# Reading a nanobody interface on a DUF5611 protein

An aspartate on a helix, with two isoleucines just along the chain, marks this site on a DUF5611 domain-containing protein from Methanomicrobiales. The binder is a nanobody. All structures and binding outcomes here are computed, not measured.

Target sequence: MQEYPIKRGLTKDLETRAVSELKNCFGVAPEKTGKGYRIAFGALKRLDVIIGAGGKTVTIDTESDLSATDVVIIDTNKRFRKFLDAVTGFSTKERVKRAKSAAEG

Starting nanobody: EVQLVESGGGLVQAGDSLRLSCTASGRIFSRRLIAWFRQAPGKEREFVSVILWSGAYTDYADSVRGRFSISADSAKNTVYLQMNSLKPEDTAVYYCAVQPHKTGLISLDEKDYDHWGQGTQVTVSS

The two are predicted to dock like this:
Amino acid sequence: MQEYPIKRGLTKDLETRAVSELKNCFGVAPEKTGKGYRIAFGALKRLDVIIGAGGKTVTIDTESDLSATDVVIIDTNKRFRKFLDAVTGFSTKERVKRAKSAAEG
Amino acid sequence: EVQLVESGGGLVQAGDSLRLSCTASGRIFSRRLIAWFRQAPGKEREFVSVILWSGAYTDYADSVRGRFSISADSAKNTVYLQMNSLKPEDTAVYYCAVQPHKTGLISLDEKDYDHWGQGTQVTVSS
Repeated sequence: MQEYPIKRGLTKDLETRAVSELKNCFGVAPEKTGKGYRIAFGALKRLDVIIGAGGKTVTIDTESDLSATDVVIIDTNKRFRKFLDAVTGFSTKERVKRAKSAAEG
Repeated sequence: EVQLVESGGGLVQAGDSLRLSCTASGRIFSRRLIAWFRQAPGKEREFVSVILWSGAYTDYADSVRGRFSISADSAKNTVYLQMNSLKPEDTAVYYCAVQPHKTGLISLDEKDYDHWGQGTQVTVSS
């Protein structure tokens, strides 16, 4: 389970954007859960997306399909990075850099 | 258990090349991803490069892209980092690490790697 900050200016529409980007990036409609939204796709038996208070964060929890091939893992990872980039407003490398800066602070 | 041993570090001059090796032993069959990280004095450990054991996927930090090349020899359970055109800012302890197979994603974040080598020092003089 990992929490990601949302770029300033993108917080108001987080939930709507998360739902639309799950459909856009993975091609599946998410199921509404008591904790947020859920899909299954590719190398992920479960991807849960939980909307943080005030739209300031999104929390991701996953369960892997251990039988997935390298081709499936690469494709799933590409779609997941695209999803997170669109939802958070930060690239994968920016998200890693920001997490390190927060840990230092 | 998985054990990782880095080797190939040393003292070189700017512009030189160096090849690092990371040899894995133990229960490596559950680990698809091997990465190199480095830590310079007084800095946080940072991602350098990652590879799937199959060789089907590689990625690099922007600061090393085009100069460093990662490869794997699955028959020897060894991953290599070829470092060309070395600069003083490449000076660091270089670590190899493995990511749990069960994550299902390819991470550049050190906290997603659960087994680490002891590191090998690379020093690049100006």

Numbering runs sequentially along each chain, without an antibody scheme. The nanobody's CDR1 and CDR2 loops meet that aspartate, target Asp70, while CDR3 reaches from target Ser64 to the helices beyond. Each mutant is compared with the parent sequence, meaning the best design so far. Residues belong to the nanobody unless assigned to the target.

## T103S and D109L

Q: What is the predicted binding consequence of T103S with D109L?

A: Improvement, and a large one. In CDR3, Asp109 only grazes the target, whereas Leu109 packs against target Val96, as Leu108 now does too. Leucine probably suits this nonpolar spot better than a carboxylate. Ser103 loses threonine's backbone hydrogen bond to target Ser64. Neither change is tested alone, and both enter the parent sequence.

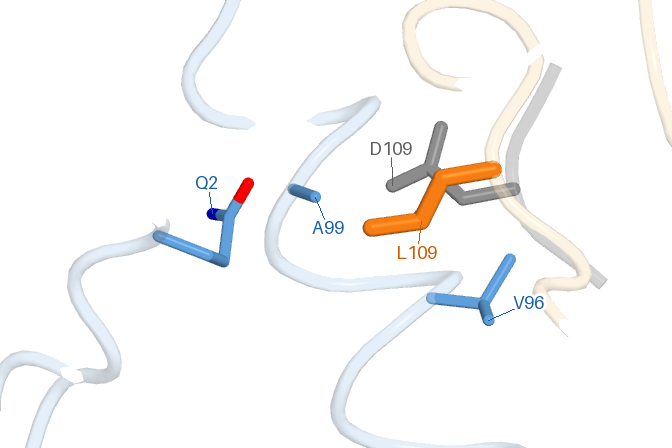
D109L beside target Gln2, Val96 and Ala99, with the old side chain gray, the new one orange and target residues blue. The close-ups each come from a single predicted structure, whose polar contacts are dashed; some don't hold up in repeat predictions, and the text doesn't count them.

## R31N, R32Q and L109D

Q: Is the R31N, R32Q, L109D mutant predicted to bind worse than the parent sequence?

A: Yes, far worse, with no reliable pose. Arg31 has no stable contact to lose, but its CDR1 neighbor Arg32 hydrogen-bonds to the backbone of target Leu66 and Ala68 and rests on target Ile73. Shortening it while restoring a charge beside target Val96 may weaken two areas at once.

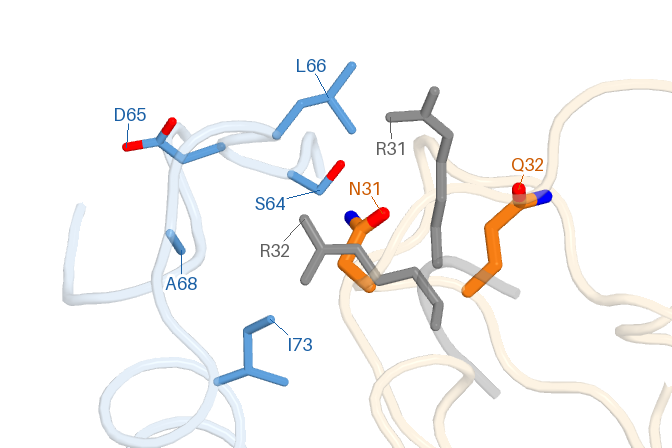
R32Q and R31N near target Leu66, Ala68 and Ile73.

## T58P and H101R

Q: Imagine changing only T58P and H101R. How would predicted affinity compare?

A: It is lower. Position 58 in CDR2 makes no lasting contact either way. In CDR3, Arg101 trades histidine's packing on target Leu66 for a hydrogen bond to its backbone. Tyr57 and Ile106 lose hydrogen bonds to target Arg81, which may contribute.

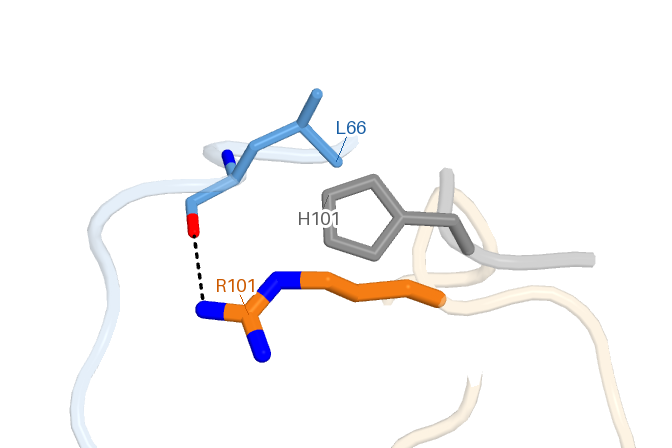
H101R beside target Leu66.

## K102S, I106G and L108W

Q: What verdict sums up predicted binding after K102S, I106G and L108W?

A: Decline, a steep one, leaving the pose uncertain. In the parent sequence, these CDR3 residues touch target Ser64 and Leu66 (Lys102), Ile73, Asn77 and Arg81 (Ile106), and Val96 (Leu108). Glycine removes a packing side chain and may loosen the loop, while tryptophan may be too bulky.

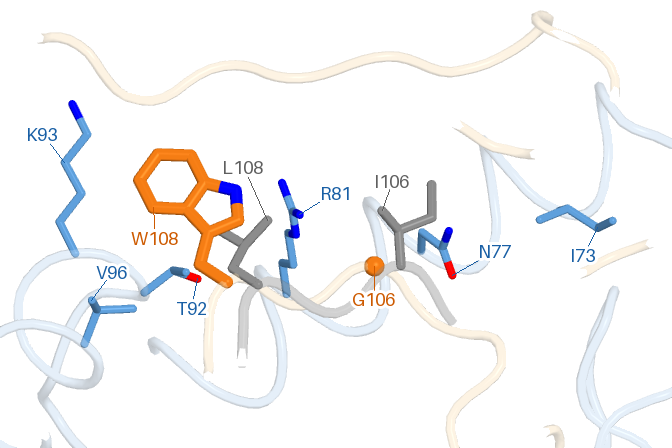
L108W and I106G near target Ile73, Asn77, Arg81 and Val96.

## R32P, L52Y and Y57M

Q: Do R32P, L52Y and Y57M worsen predicted binding?

A: Yes, greatly. Pro32 keeps none of arginine's contacts. In CDR2, Tyr52 lies on target Ile73, leaving leucine's place against target Asp70 and Ile74. Met57 packs on both target isoleucines and Asn77 but loses tyrosine's hydrogen bond to target Arg81. The new packing apparently cannot offset the losses.

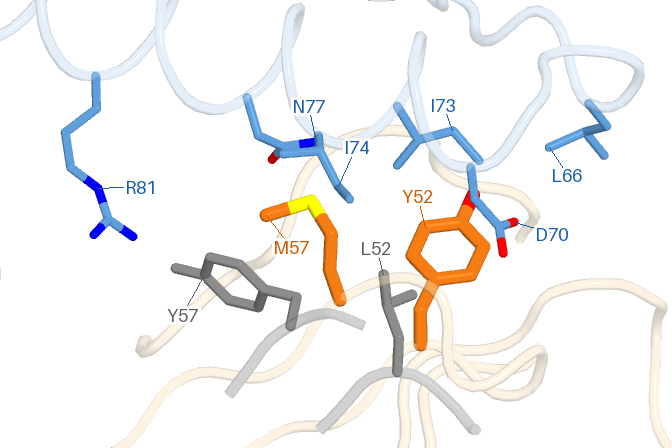
Y57M and L52Y near target Asp70, Ile73, Ile74 and Arg81.

## R32L, L52V and K102L

Q: Suppose a mutant differs only by R32L, L52V and K102L. What affinity is expected?

A: Much lower, and no convincing pose emerges. Leucine's side chain cannot supply Arg32's hydrogen bonds to the target backbone, and valine has less reach than Leu52 toward target Asp70 and Ile74. The share due to replacing Lys102 is unclear.

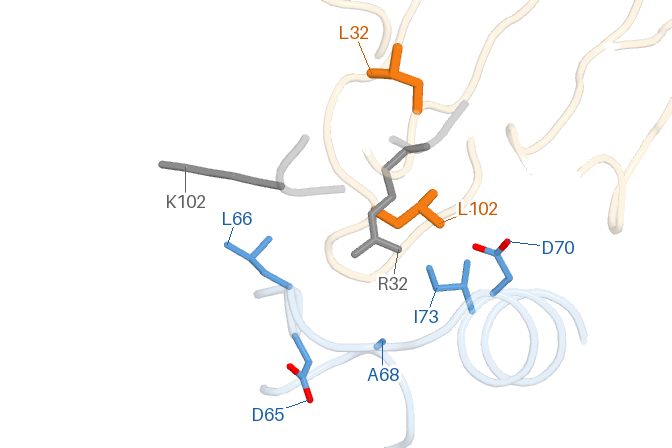
K102L and R32L, overlaid on the parent sequence's pose, near target Leu66, Ala68 and Asp70.

## S54N and K102L

Q: How do S54N and K102L affect predicted binding?

A: Decline, by a wide margin. Asn54 in CDR2 keeps serine's hydrogen bond to target Asp70. Leu102 still packs on target Leu66 but loses the backbone bond to target Ser64. Arg32 also loses its contacts, with Arg31 taking over at target Ala68, so the harm may be partly indirect.

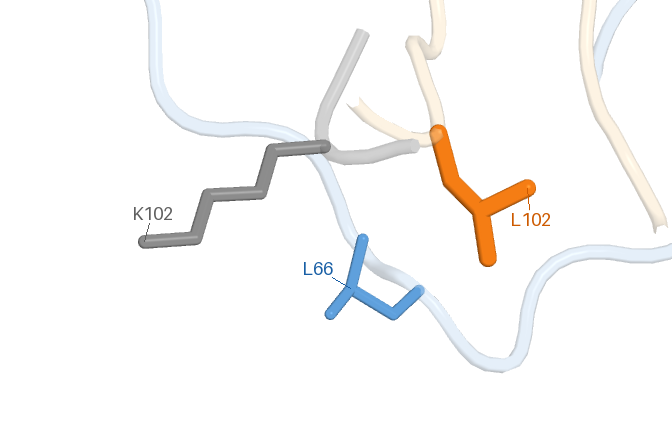
K102L beside target Leu66.

## R32I and I106H

Q: Is the R32I, I106H mutant a weaker predicted binder?

A: Yes, much weaker, and it cannot be placed with confidence. Ile32 lacks arginine's hydrogen-bonding tip. Histidine puts a polar ring where Ile106 fits against target Ile73 and Asn77. Either could be responsible.

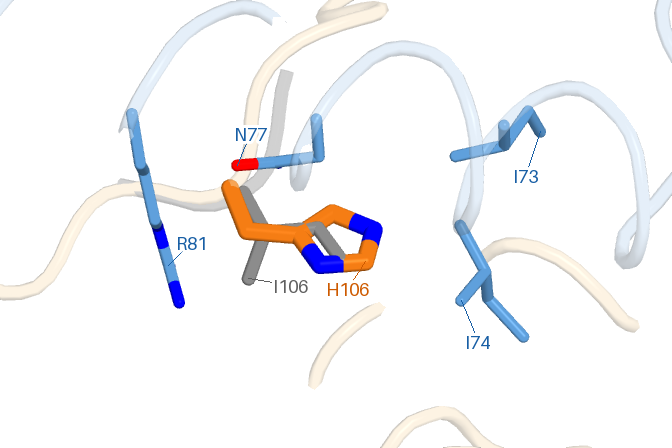
I106H near target Ile73, Asn77 and Arg81.

## L52Q and S54D

Q: Picture the parent sequence with L52Q and S54D. How does its modelled affinity compare?

A: It is far lower, with no dependable pose. Glutamine makes Leu52's contact with target Ile74 more polar. Aspartate replaces the serine that hydrogen-bonds to target Asp70, plausibly setting two negative charges against each other.

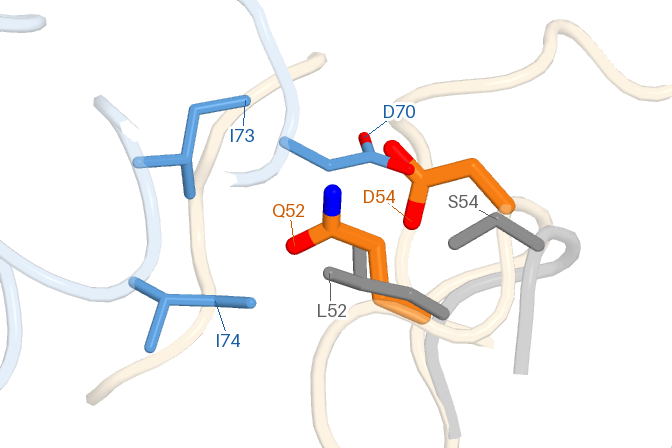
L52Q and S54D, overlaid on the parent sequence's pose, near target Asp70, Ile73 and Ile74.

## H101E and L105A

Q: Which word describes the predicted effect of H101E with L105A?

A: Decline, and a severe one, without a settled pose. In the parent sequence, Leu105 in CDR3 nestles against target Leu44 and Phe80, a hydrophobic patch that alanine probably cannot fill. Glu101 meanwhile brings a negative charge to where histidine rests on target Leu66.

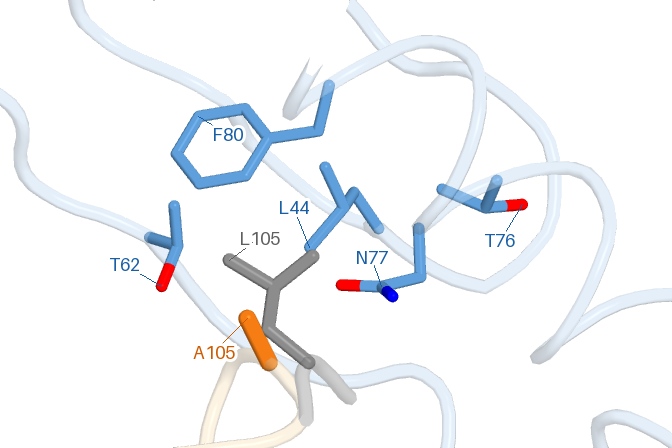
L105A near target Leu44, Thr62 and Phe80.

## L52W and D59W

Q: Are L52W and D59W expected to weaken binding?

A: Yes, sharply. Trp52 hydrogen-bonds to target Asp70 and packs there and on target Ile73, but gives up target Ile74. Trp59 in CDR2 replaces a salt bridge to target Arg81 with packing. Arg31 takes over Arg32's hydrogen bonds, suggesting that the added bulk shifts the loops.

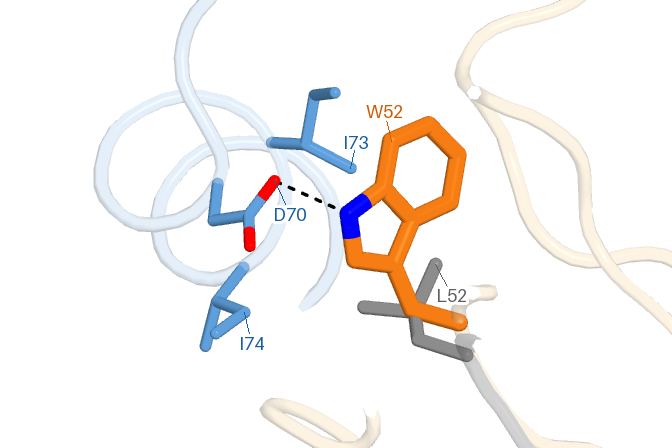
L52W near target Asp70, Ile73 and Ile74.

## H101R and G104L

Q: Imagine making just H101R and G104L. What happens to predicted affinity?

A: It rises. Leu104 in CDR3 keeps glycine's backbone bond to target Ser64, adds one to target Asn77, and packs on target Ser64, Leu66 and Ile73. It probably fills space that glycine leaves empty, since Arg101 only brushes target Leu66, though neither change is isolated. Arg32 also gains a salt bridge to target Asp70 while leaving target Leu66 and Ile73. Both changes are carried forward.

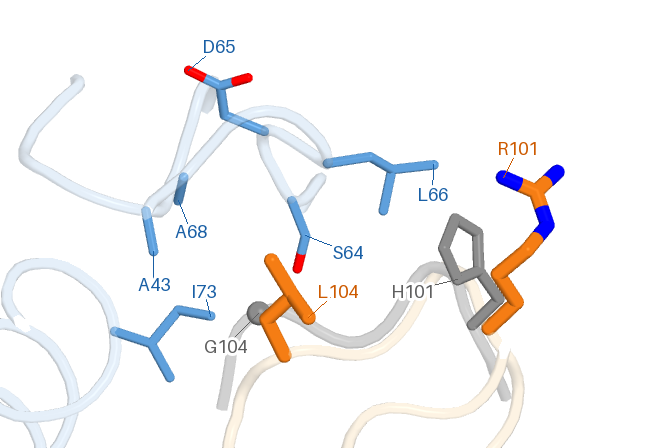
G104L and H101R near target Ser64, Leu66 and Ile73.

## A56K and Y57I

Q: What do A56K and Y57I do to predicted binding?

A: Decline. In CDR2, Lys56 stays as marginal to target Asp70 as alanine is. Ile57 adds target Ile73 to tyrosine's contact with target Ile74. However, Leu52 loses target Ile74 and Arg32 loses target Ala68 and Asp70, which may outweigh that gain.

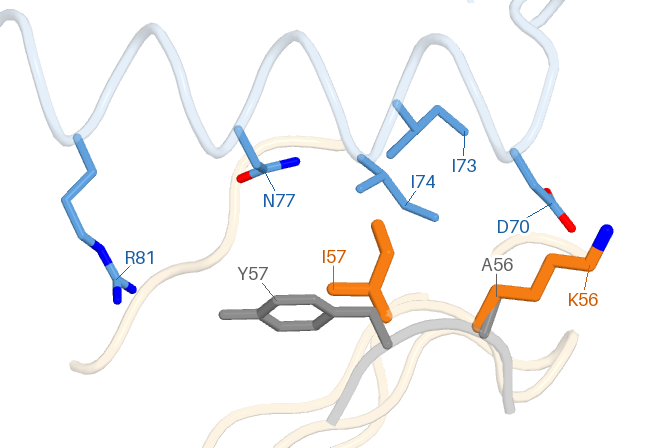
Y57I and A56K near target Asp70, Ile73 and Ile74.

## S54Q and L104I

Q: Does the S54Q, L104I mutant bind worse in the prediction?

A: Yes, far worse. The longer Gln54 loses serine's hydrogen bond to target Asp70, and Arg32's salt bridge there disappears too. Ile104 gains target Ala43 but loses target Leu66 and the backbone bond to target Ser64. Side-chain length and branching may both matter.

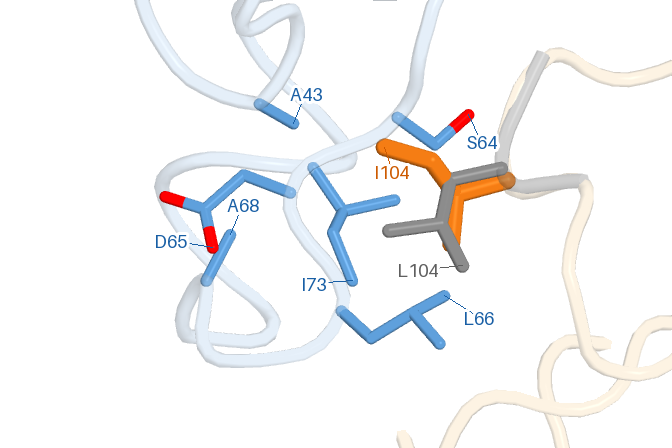
L104I near target Ala43, Ser64, Leu66 and Ile73.

## I28T, L33I and T58P

Q: Consider a mutant with only I28T, L33I and T58P. How does computed affinity compare?

A: It is higher. None of these CDR1 and CDR2 positions holds a steady target contact before or after, so direct contacts do not explain it. Subtle loop reshaping is possible, as Tyr57 gains target Lys78 and Asp59 regains its salt bridge to target Arg81. All three join the parent sequence. It now includes T58P and H101R, an unfavorable pair earlier, so context seems to matter.

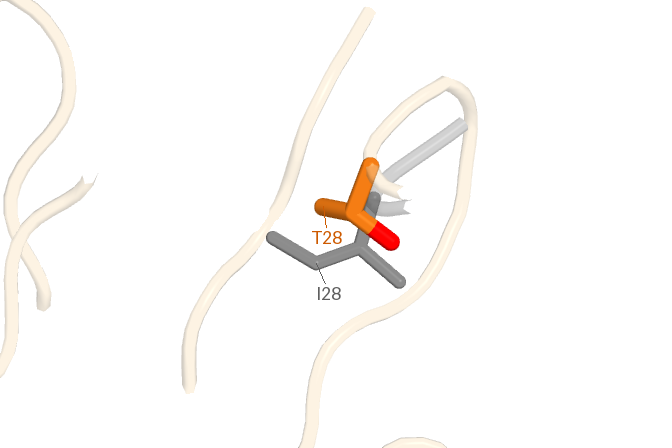
I28T, with no target residue close enough to draw.

## L52G and Y57R

Q: What verdict fits the predicted result of L52G with Y57R?

A: Decline, and a large one. Gly52 gives up leucine's packing on target Asp70, Ile73 and Ile74, and Ser54 loses its hydrogen bond. Arg57 forms a salt bridge with target Asp75 but sits near the like-charged target Lys78, which may cancel the benefit.

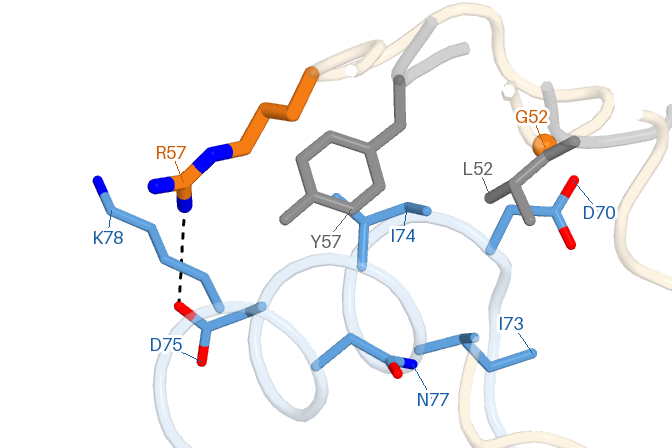
Y57R and L52G near target Asp70, Ile74, Asp75 and Lys78.

## L52V and L105F

Q: Is predicted binding poorer with L52V and L105F?

A: Yes, much poorer. Val52 keeps target Asp70 and Ile74 but no longer reaches target Ile73. Phe105 keeps target Phe80 and exchanges target Leu44 for Thr62. Both changes preserve hydrophobic character, which suggests that shape counts too.

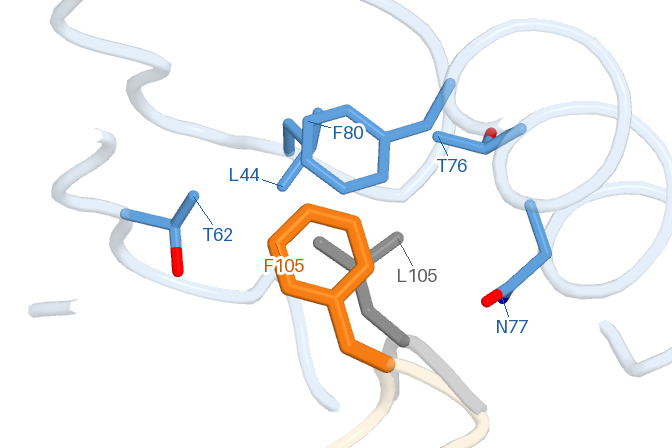
L105F near target Leu44, Thr62 and Phe80.

## L105F and L108R

Q: Imagine L105F paired with L108R instead. How does expected affinity compare with the parent sequence's?

A: It is far lower. Phe105 now touches target Leu44, Thr62 and Phe80, but the charged Arg108 largely loses leucine's packing on target Val96. Leu52, Tyr57 and Arg101 also shed contacts. Phenylalanine may crowd the site, although it is never tested alone.

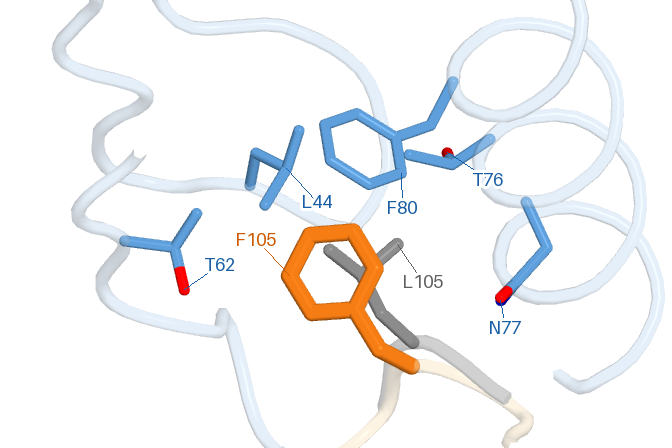
L105F, from the mutant with L108R, near target Leu44, Thr62 and Phe80.

## R101W and K102N

Q: What is the predicted consequence of R101W and K102N?

A: None, or very little. Trp101 packs on target Leu66 as arginine does, and Asn102 keeps the backbone bond to target Ser64. Preserving those contacts may explain the tolerance. The parent sequence stays.

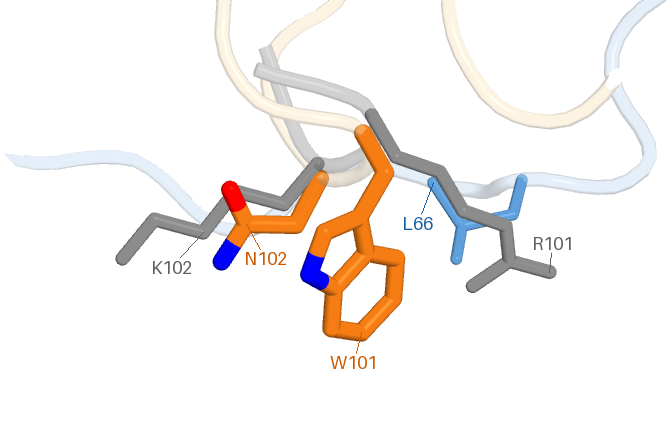
K102N and R101W beside target Leu66.

## What this target wants

The best design carries I28T, L33I, T58P, H101R, T103S, G104L and D109L. It has a confidently modelled interface and is predicted to bind far better than the start.

Final nanobody: EVQLVESGGGLVQAGDSLRLSCTASGRTFSRRIIAWFRQAPGKEREFVSVILWSGAYPDYADSVRGRFSISADSAKNTVYLQMNSLKPEDTAVYYCAVQPRKSLLISLLEKDYDHWGQGTQVTVSS

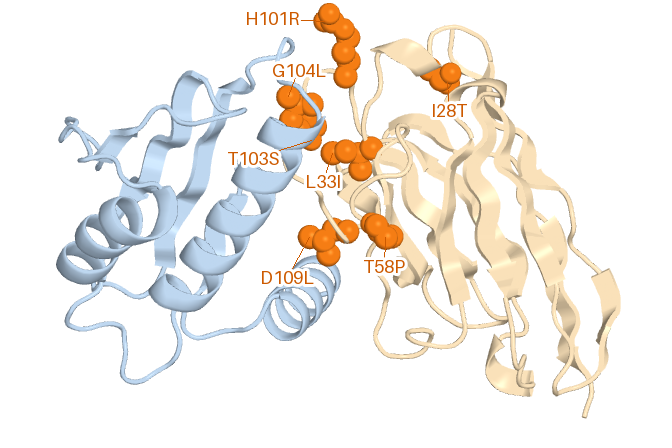
The final complex, with the target pale blue, the nanobody pale orange and side chains that differ from the start as orange spheres.

Because changes always come in groups, preferences at single positions are inferences. Around target Asp70, the predictions favor Arg32 for a salt bridge, the small Ser54 for a hydrogen bond, and Leu52 for packing that extends to target Ile73 and Ile74. Nearby, they favor keeping Tyr57 against target Ile74 and Lys78, and Asp59 opposite target Arg81.

In CDR3, they favor aliphatic side chains: Leu104 against target Leu66 and Ile73, Leu105 against target Leu44 and Phe80, Ile106 against target Asn77, and Leu108 and Leu109 against target Val96. Backbone hydrogen bonds to target Ser64 and Asn77 accompany this packing, and positions 101 and 102 tolerate some variation.

The predictions discourage replacing Arg32, resizing Leu52 or Leu105, enlarging Ser54, or placing charge beside target Val96. Extra contacts at a changed position are no guarantee of better predicted binding, especially when neighboring residues lose theirs.